# Mutating a minibinder against an SRPBCC family protein

The target is an SRPBCC family protein from Nitrososphaerota. Its site is a face of β-strands and neighbouring loops, mixing hydrophobic and polar side chains, which a 63-residue minibinder meets mainly with two helices.

Target sequence: MSKTVLSHNKNGSFSGMVSQSITINVSVSTLWKEVGNFGGLSDWVLDVKKTEFLSKIKNDVGAARKIMFSDGSTVIEYAVGWKEKEYLSYIATSGLPLDGYHATLSITPKGKSCNLGWSSFLISQDSDKKKFEEFLTFMESFYSKSLETLKENLEKAT

Starting binder: DEDVREIIRVLKRYIKAIIKKGLSPEQIEWIVQDFQFAYRQLGGESVEELFYELKEIIKRLMQ

This is the structural model for those sequences.
């Protein structure tokens, strides 16, 4: 299940999840060089024009990034979990039509390949379930397209 | 140092805000557990303060 509404919260908002994964035929170290580059989203994440650090910390808990998308919109995110070559997690505090966004990128070795998972927990701003479900569908596609680009980039370079 | 203070402030605000949405105690505990693993790397009294605040928040939700 790649997206779902998890709960109808007491205040009327909704919590949901999005989860996508892909197998990439590279080593963990090769994959982590891209995934663990917190400032390198324009290389593979859909429609990212550039990423700018707002923190002196880079590639660790406490790193802060401003993501600028091709349409001129911006999102601010903070790294809140970090385990070298295994996973990182982050929250968004600005720029998304959500009251909560907490996401994880995780690597699971598969012999000579890796499985890369991208999942998130989301909280809607209001009680419009249909609007929230549409946003989950958008995020599902956003993740899958980005993961395909990363796979293409890394497998072409090896 | 300044980045550590900032991320602590940001997480406190985030947790307090999502609690007001009326999430289930299970959902909140799951989120807090993930943050606790991250915070072990920050160190110092700021980490201890954050853990105390998180535990108090969970206690209030479980009442």
């Amino acid at each position: 299940m790649s997206k779902t509404v998890l709960s109808h919260n007491k205040n009327g908002s909704f919590s949901g999840m999005v989860s996508q994964s892909i197998t990439i035929n590279v080593s963990v170290s090769t994959l982590w060089k891209e995934v663990g580059n917190f400032g390198g989203l324009s290389d593979w994440v859909l429609d990212v024009k550039k990423t700018e650090f707002l923190s002196k910390i880079k590639n660790d808990v406490g790193a802060a990034r401003k993501i600028m998308f091709s349409d001129g919109s911006t999102v601010i995110e903070y790294a809140v979990g970090w385990k070298e070559k295994e996973y990182l997690s982050y929250i968004a505090t600005s720029g998304l039509p959500l009251d909560g966004y907490h996401a994880t990128l995780s690597i699971t070795p598969k012999g000579k390949s890796c499985n890369l998972g991208w999942s998130s927990f989301l909280i809607s701003q209001d009680s419009d379930k249909k609007k929230f479900e549409e946003f989950l569908t958008f995020m599902e596609s956003f993740y899958s397209k980005s993961l395909e680009t990363l796979k293409e980039n890394l497998e072409k370079a090896t | 140092d300044e980045d550590v203070r900032e991320i602590i402030r940001v997480l406190k605000r985030y947790i307090k805000a999502i609690i007001k949405k009326g999430l289930s105690p299970e959902q909140i505990e799951w989120i807090v557990q993930d943050f606790q693993f991250a915070y072990r790397q920050l160190g110092g009294e700021s980490v201890e303060e954050l853990f105390y605040e998180l535990k108090e928040i969970i206690k209030r939700l479980m009442q």

All structures, and all judgements of whether binding rose, fell or held steady, came from computation rather than experiment. Each trial mutated the parent, the best design so far, and its mutations were kept only if the variant outranked it.

## Trial 1

L23->V changed a binder loop residue lying against target F121 and I123, and L42->R a helix 2 residue touching target V61. In this model, the pair appeared to improve binding, and the variant became the parent. V23 kept both contacts, while R42 formed a salt bridge with target D60, a plausible source of the gain, though it was not tested alone.

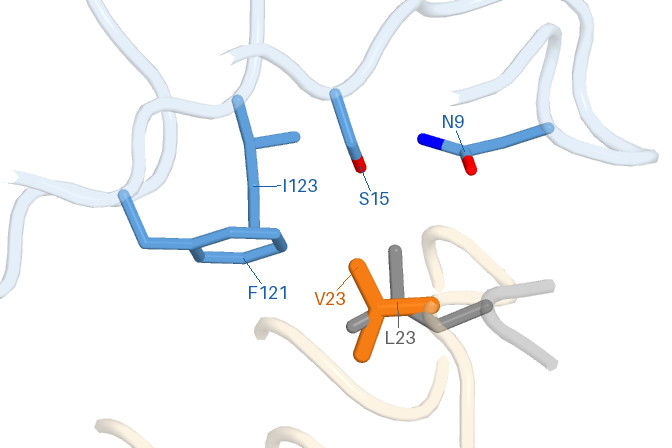
L23->V near target F121 and I123, with the old side chain gray, the new one orange and target residues blue. These views use one predicted model apiece and draw its polar contacts as dashes; the text follows the consensus of the predictions, so the two can differ.

## Trial 2

E6->L removed a hydrogen bond to target Y78, L11->F enlarged a helix 1 residue grazing target V80 and I91, and A38->I one against target V61 and G81. Relative to the parent, this variant was predicted to bind far worse. F11 reached V80, but L6 only brushed Y78 and I38 lost G81, perhaps too bulky for that spot.

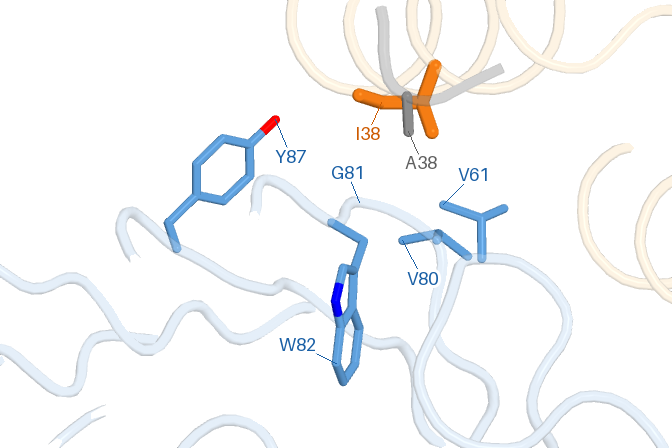
A38->I near target V61, V80 and G81.

## Trial 3

I7->F altered helix 1 where it met target G62 and Y78, and K21->N replaced the salt-bridge partner of target D99. Versus the parent, predicted binding was worse. F7 added target V61 and V80, and N21 hydrogen-bonded to target N11 and S13, but these may not have repaid the lost charge pair.

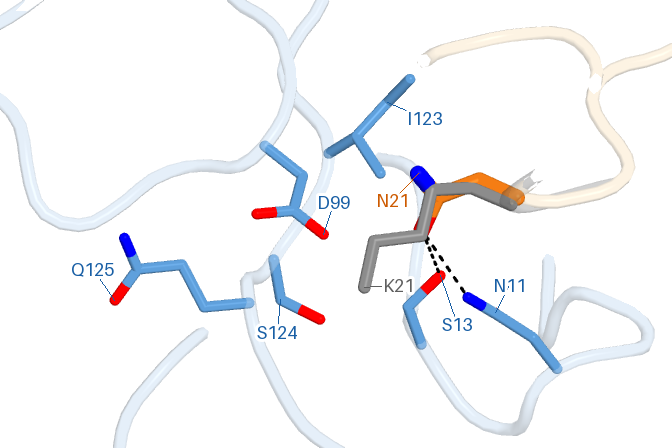
K21->N near target N11, S13 and D99.

## Trial 4

Y14->E replaced a helix 1 ring that touched target I91 and G100 and hydrogen-bonded to the target Y101 backbone. K21->R changed target D99's partner, and Y39->W a contact with target V61. For this variant, the modelled interface was far weaker. No reliable pose emerged; putting a charge beside hydrophobic I91 is one possible cause.

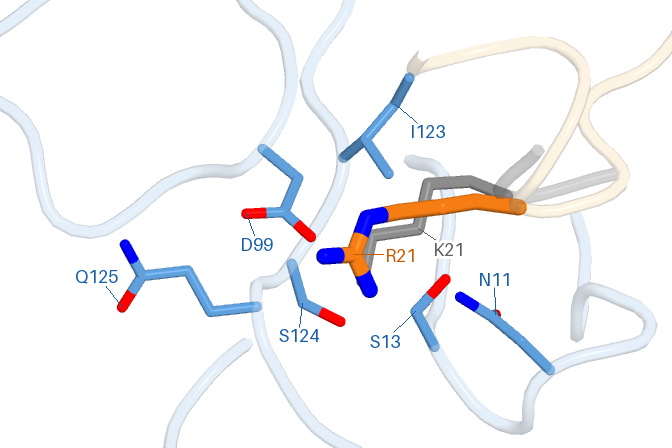
K21->R near target N11, D99 and I123.

## Trial 5

Y14->V removed the same ring, while in helix 2 I31->V shortened a contact with target H102 and F37->Y altered one with target K83. In the model, these appeared to leave a far poorer binder. Its placement was uncertain, though valine could not supply tyrosine's side-chain hydrogen bond.

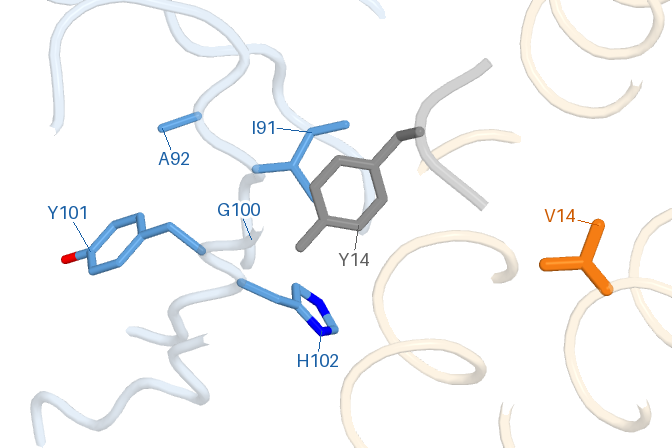
Y14->V, overlaid on the parent's pose, near target I91, G100 and Y101.

## Trial 6

Q27->I changed a helix 2 residue against target F121; I28->P and G43->F changed two without steady target contacts. Relative to the parent, this variant was predicted to bind better, and it became the new parent. I27 offered F121 a fully nonpolar neighbour, F43 grazed target I57 and V61, and P28 made no lasting contact. Better hydrophobic matching may have helped, but no mutation was tested alone.

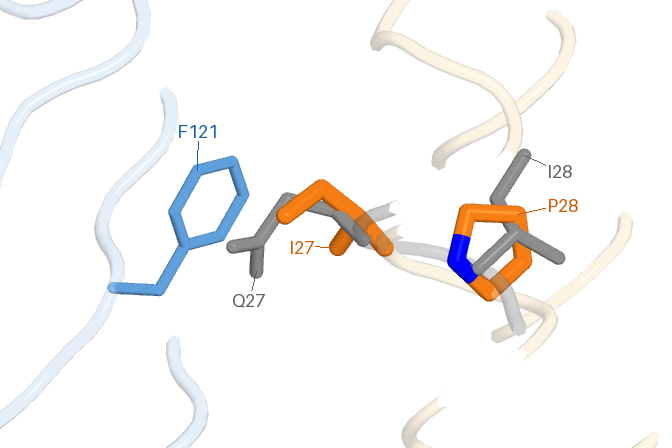
Q27->I and I28->P, shown with target F121.

## Trial 7

K21->N replaced the lysine against target D99 and I123, and F35->I a helix 2 ring against target V61 and V80. Versus the parent, binding was predicted to be far worse. N21 hydrogen-bonded to target K10, N11 and S13 but lost the salt bridge, and I35 had no steady contact. Both losses probably mattered.

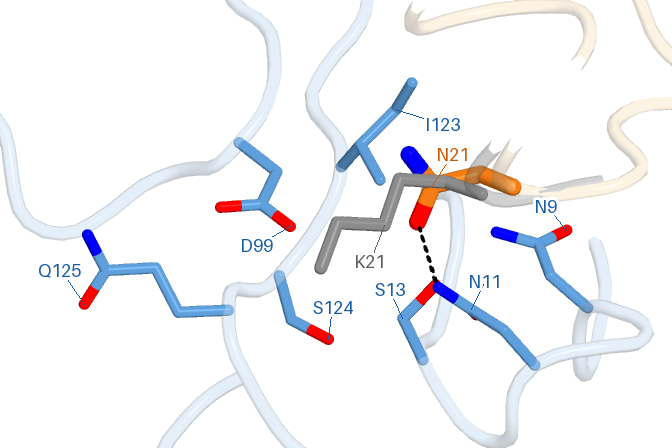
K21->N near target N11, S13 and D99.

## Trial 8

V10->K changed a helix 1 residue against target Y78, and F43->M the ring skimming target I57 and V61. For this pair, the computed interface was much weaker. The binder could not be placed reliably; a charged lysine may suit the surface around Y78 poorly.

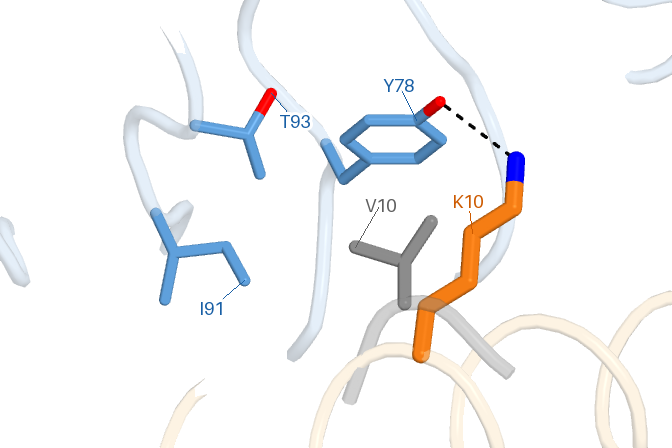
V10->K near target Y78, I91 and T93.

## Trial 9

V10->A trimmed the same contact with target Y78, and K20->E reversed a charge just within reach of target N11. In this model, the mutations appeared to weaken binding greatly. A10 still touched Y78 and E20 made no steady contact, changes too modest to explain the drop.

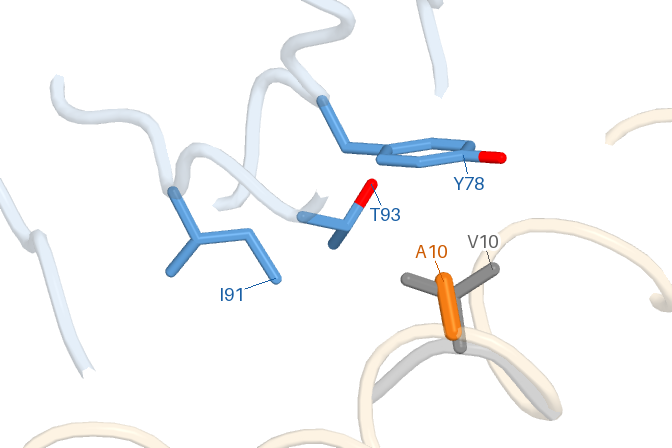
V10->A near target Y78, I91 and T93.

## Trial 10

D3->N altered a helix 1 residue that touched target S55, K56 and I57, hydrogen-bonding to the backbone of the last two. E6->K replaced a hydrogen-bond partner of target Y78. Relative to the parent, binding was expected to be far worse. N3 only touched I57, and K6 grazed Y78, suggesting that the carboxylates had served as hydrogen-bond acceptors.

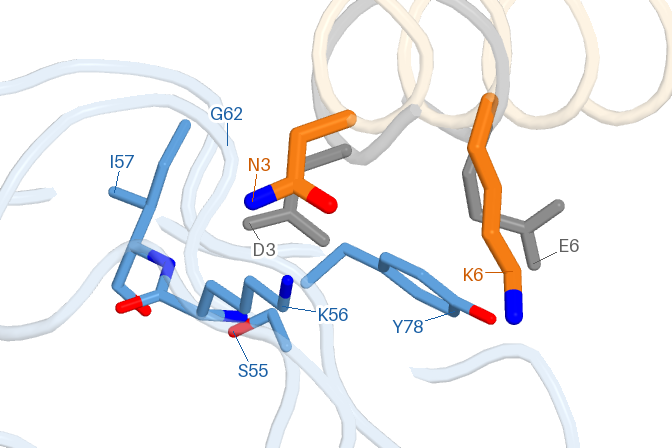
D3->N and E6->K near target K56, I57 and Y78.

## Trial 11

I7->F enlarged the contact with target G62 and Y78, Y14->F removed the hydroxyl at the target Y101 backbone, and K21->N the charge at target D99. Versus the parent, this combination was expected to bind far worse. F14 touched more of the target and N21 bonded to target N11 and S13, but F7 left Y78. Losing both the hydroxyl's bond and the salt bridge may have outweighed the additions.

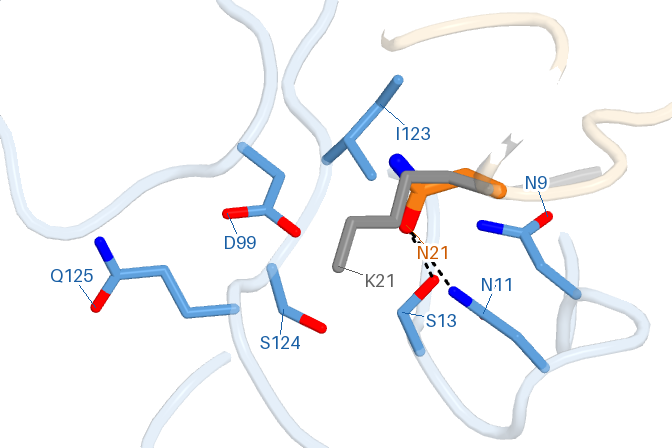
K21->N near target N11, S13 and D99.

## Trial 12

L11->V shortened a residue skimming target V80, K21->N replaced target D99's partner, and F35->I the ring against target V61 and V80. For this variant, modelled binding fell sharply. V11 still skimmed V80, I35 kept only V80, and N21 again traded its salt bridge for hydrogen bonds. The likely costs resembled those in trial 7.

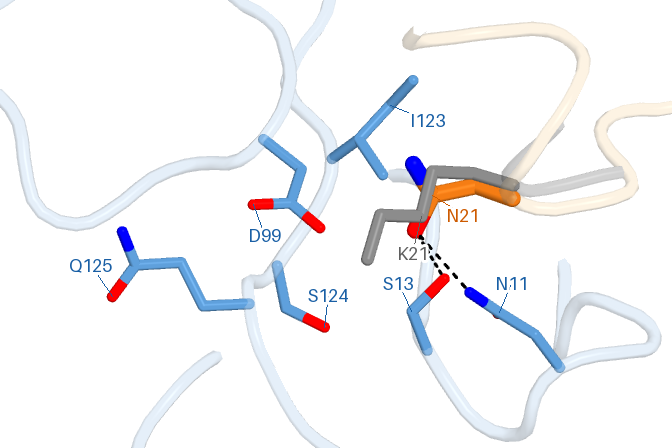
K21->N near target N11, D99 and I123.

## Trial 13

I7->F changed the residue against target G62 and Y78, Y14->F the one bonded to target Y101, and V32->L one without steady target contact. In the model, the result appeared to be a much weaker binder. F7 spread to target V61, A79 and V80, L32 stayed out of contact, and F14 lost the hydrogen bond. With binder K21 intact here, suspicion fell on the missing hydroxyl or the bulk of F7.

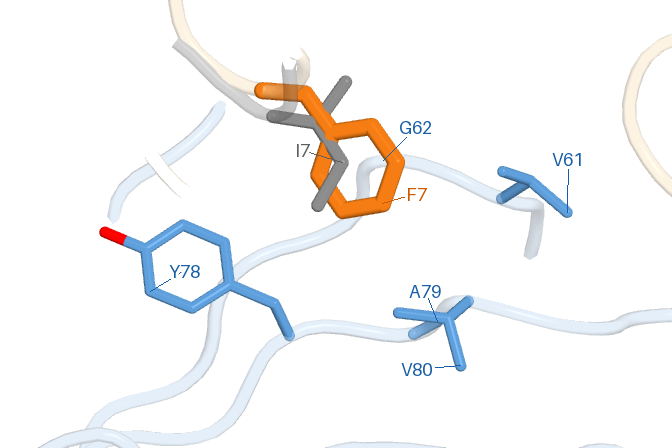
I7->F near target V61, G62, Y78 and V80.

## Trial 14

D3->N changed the residue bonded to the backbone of target K56 and I57, and I18->G removed a helix 1 side chain touching target I123. Relative to the parent, this variant was predicted to bind far worse. No dependable pose was found; glycine gives up packing and may also have loosened the helix.

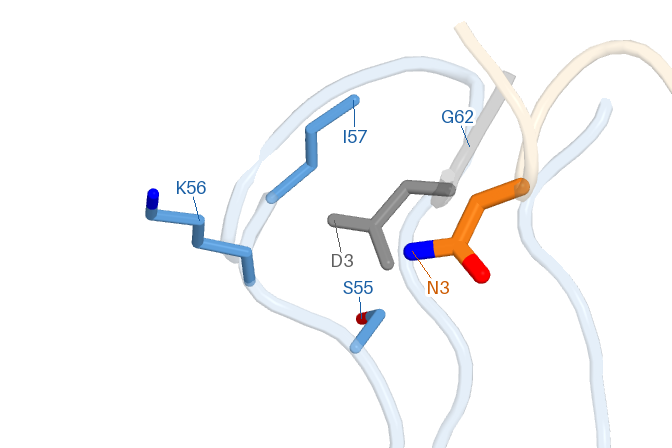
D3->N near target S55, K56 and I57.

## Trial 15

Y14->F removed the hydroxyl bonded to target Y101, K21->E reversed the charge facing target D99, and V23->R changed the contact with target F121 and I123. Versus the parent, predicted binding was much poorer. The pose was unresolved, but repulsion from D99 and a charge on a hydrophobic patch are plausible causes.

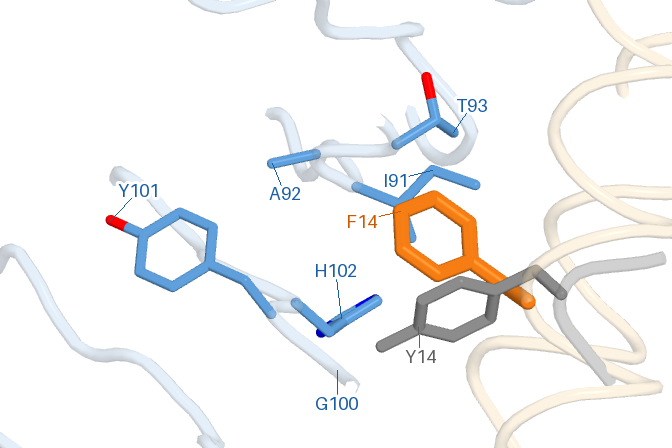
Y14->F, overlaid on the parent's pose, near target I91, G100 and Y101.

## Trial 16

I7->V shortened the contact with target G62 and Y78, and K21->R changed target D99's partner. D34->N altered a helix 2 residue hydrogen-bonded to target Y87 and S89. For this variant, the computed interface was far weaker. R21 preserved the salt bridge, but V7 and binder E6 both lost Y78 and N34 lost its hydrogen bonds, making those the likelier costs.

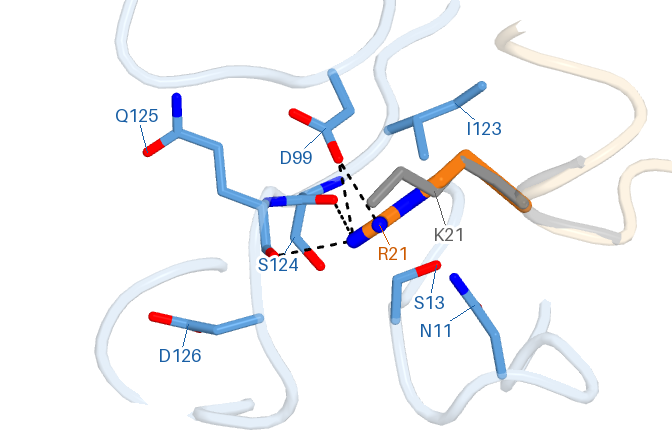
K21->R near target N11, D99 and I123.

## Trial 17

V23->A shrank the contact with target F121 and I123, F35->M replaced the ring against target V61 and V80, and F43->E the one grazing target I57 and V61. In this model, binding appeared to suffer greatly. The binder's position was uncertain, although reduced hydrophobic packing would be a reasonable explanation.

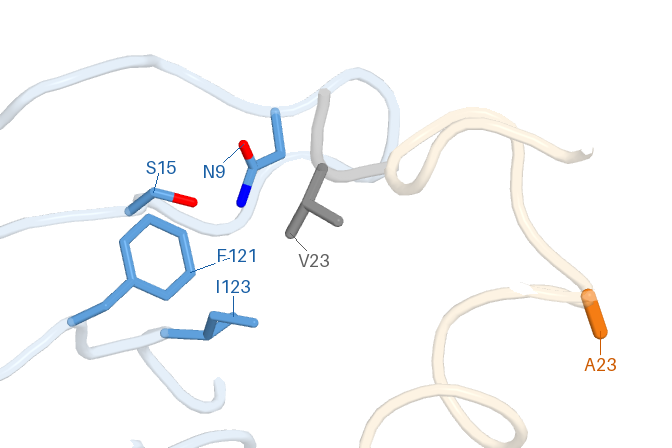
V23->A, overlaid on the parent's pose, near target F121 and I123.

## Trial 18

I7->Y enlarged the residue against target G62 and Y78, and R42->W replaced one touching target I57 and V61 and paired with target D60. Relative to the parent, this variant was expected to bind far worse. It yielded no trustworthy pose; tryptophan cannot form the salt bridge, and either ring may have crowded the site.

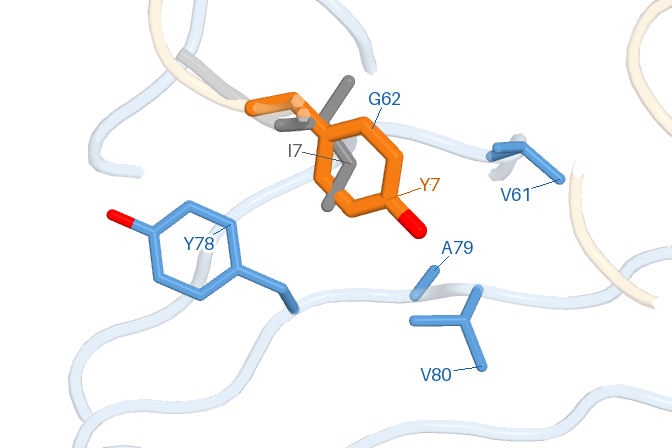
I7->Y near target V61, G62 and Y78.

## Trial 19

L11->R changed the residue brushing target V80, and D34->G removed the side chain bonded to target Y87 and S89. Versus the parent, binding was predicted to be far worse. The pose was unreliable, but a charge beside V80 and a helical glycine lacking those bonds could each have hurt.

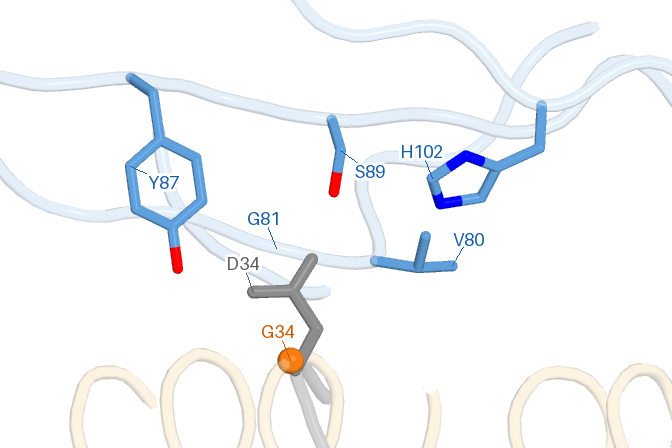
D34->G, overlaid on the parent's pose, near target Y87 and S89.

## The final design

The best design came from trial 6 and carried L23->V, Q27->I, I28->P, L42->R and G43->F. It was predicted to bind far better than the start, with a confidently modelled interface.

Final binder: DEDVREIIRVLKRYIKAIIKKGVSPEIPEWIVQDFQFAYRQRFGESVEELFYELKEIIKRLMQ

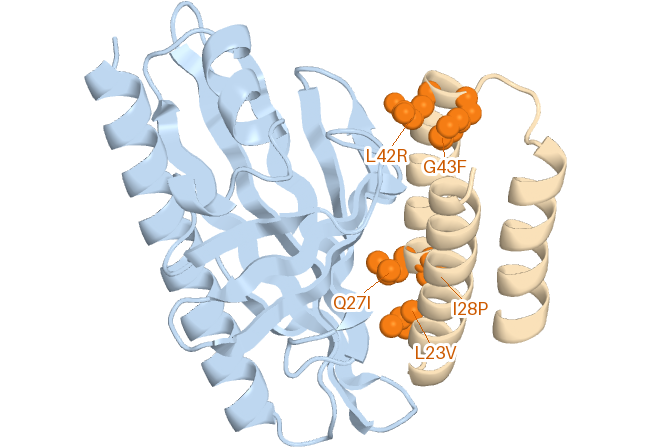
The final complex, with the target pale blue, the binder pale orange and side chains differing from the start as orange spheres.

## What this target wants from a binder

Because mutations always came in groups, each preference is an inference. The predictions favor hydrophobic contacts supported by specific polar ones. On the binder, that means aliphatic I7 and V10 against target Y78; I18, V23 and I27 on the target's F121 and I123 patch; and W30 and I31 against target H102. Aromatic F35 and small A38 suit the surface around target V61.

Among polar contacts, the predictions favor binder Y14 bonding to the target Y101 backbone, and positive K21 and R42 opposite target D99 and D60. They also favor binder carboxylates: D3 at the backbone of target K56 and I57, E6 at target Y78, and D34 at target Y87 and S89.

They argue against removing these charges or the Y14 hydroxyl, putting charges on hydrophobic patches, and replacing helical contact residues with glycine. Extra contacts alone were no guide: every variant with phenylalanine at binder position 7 or asparagine at 21 gained new ones, yet was predicted to bind worse than its parent.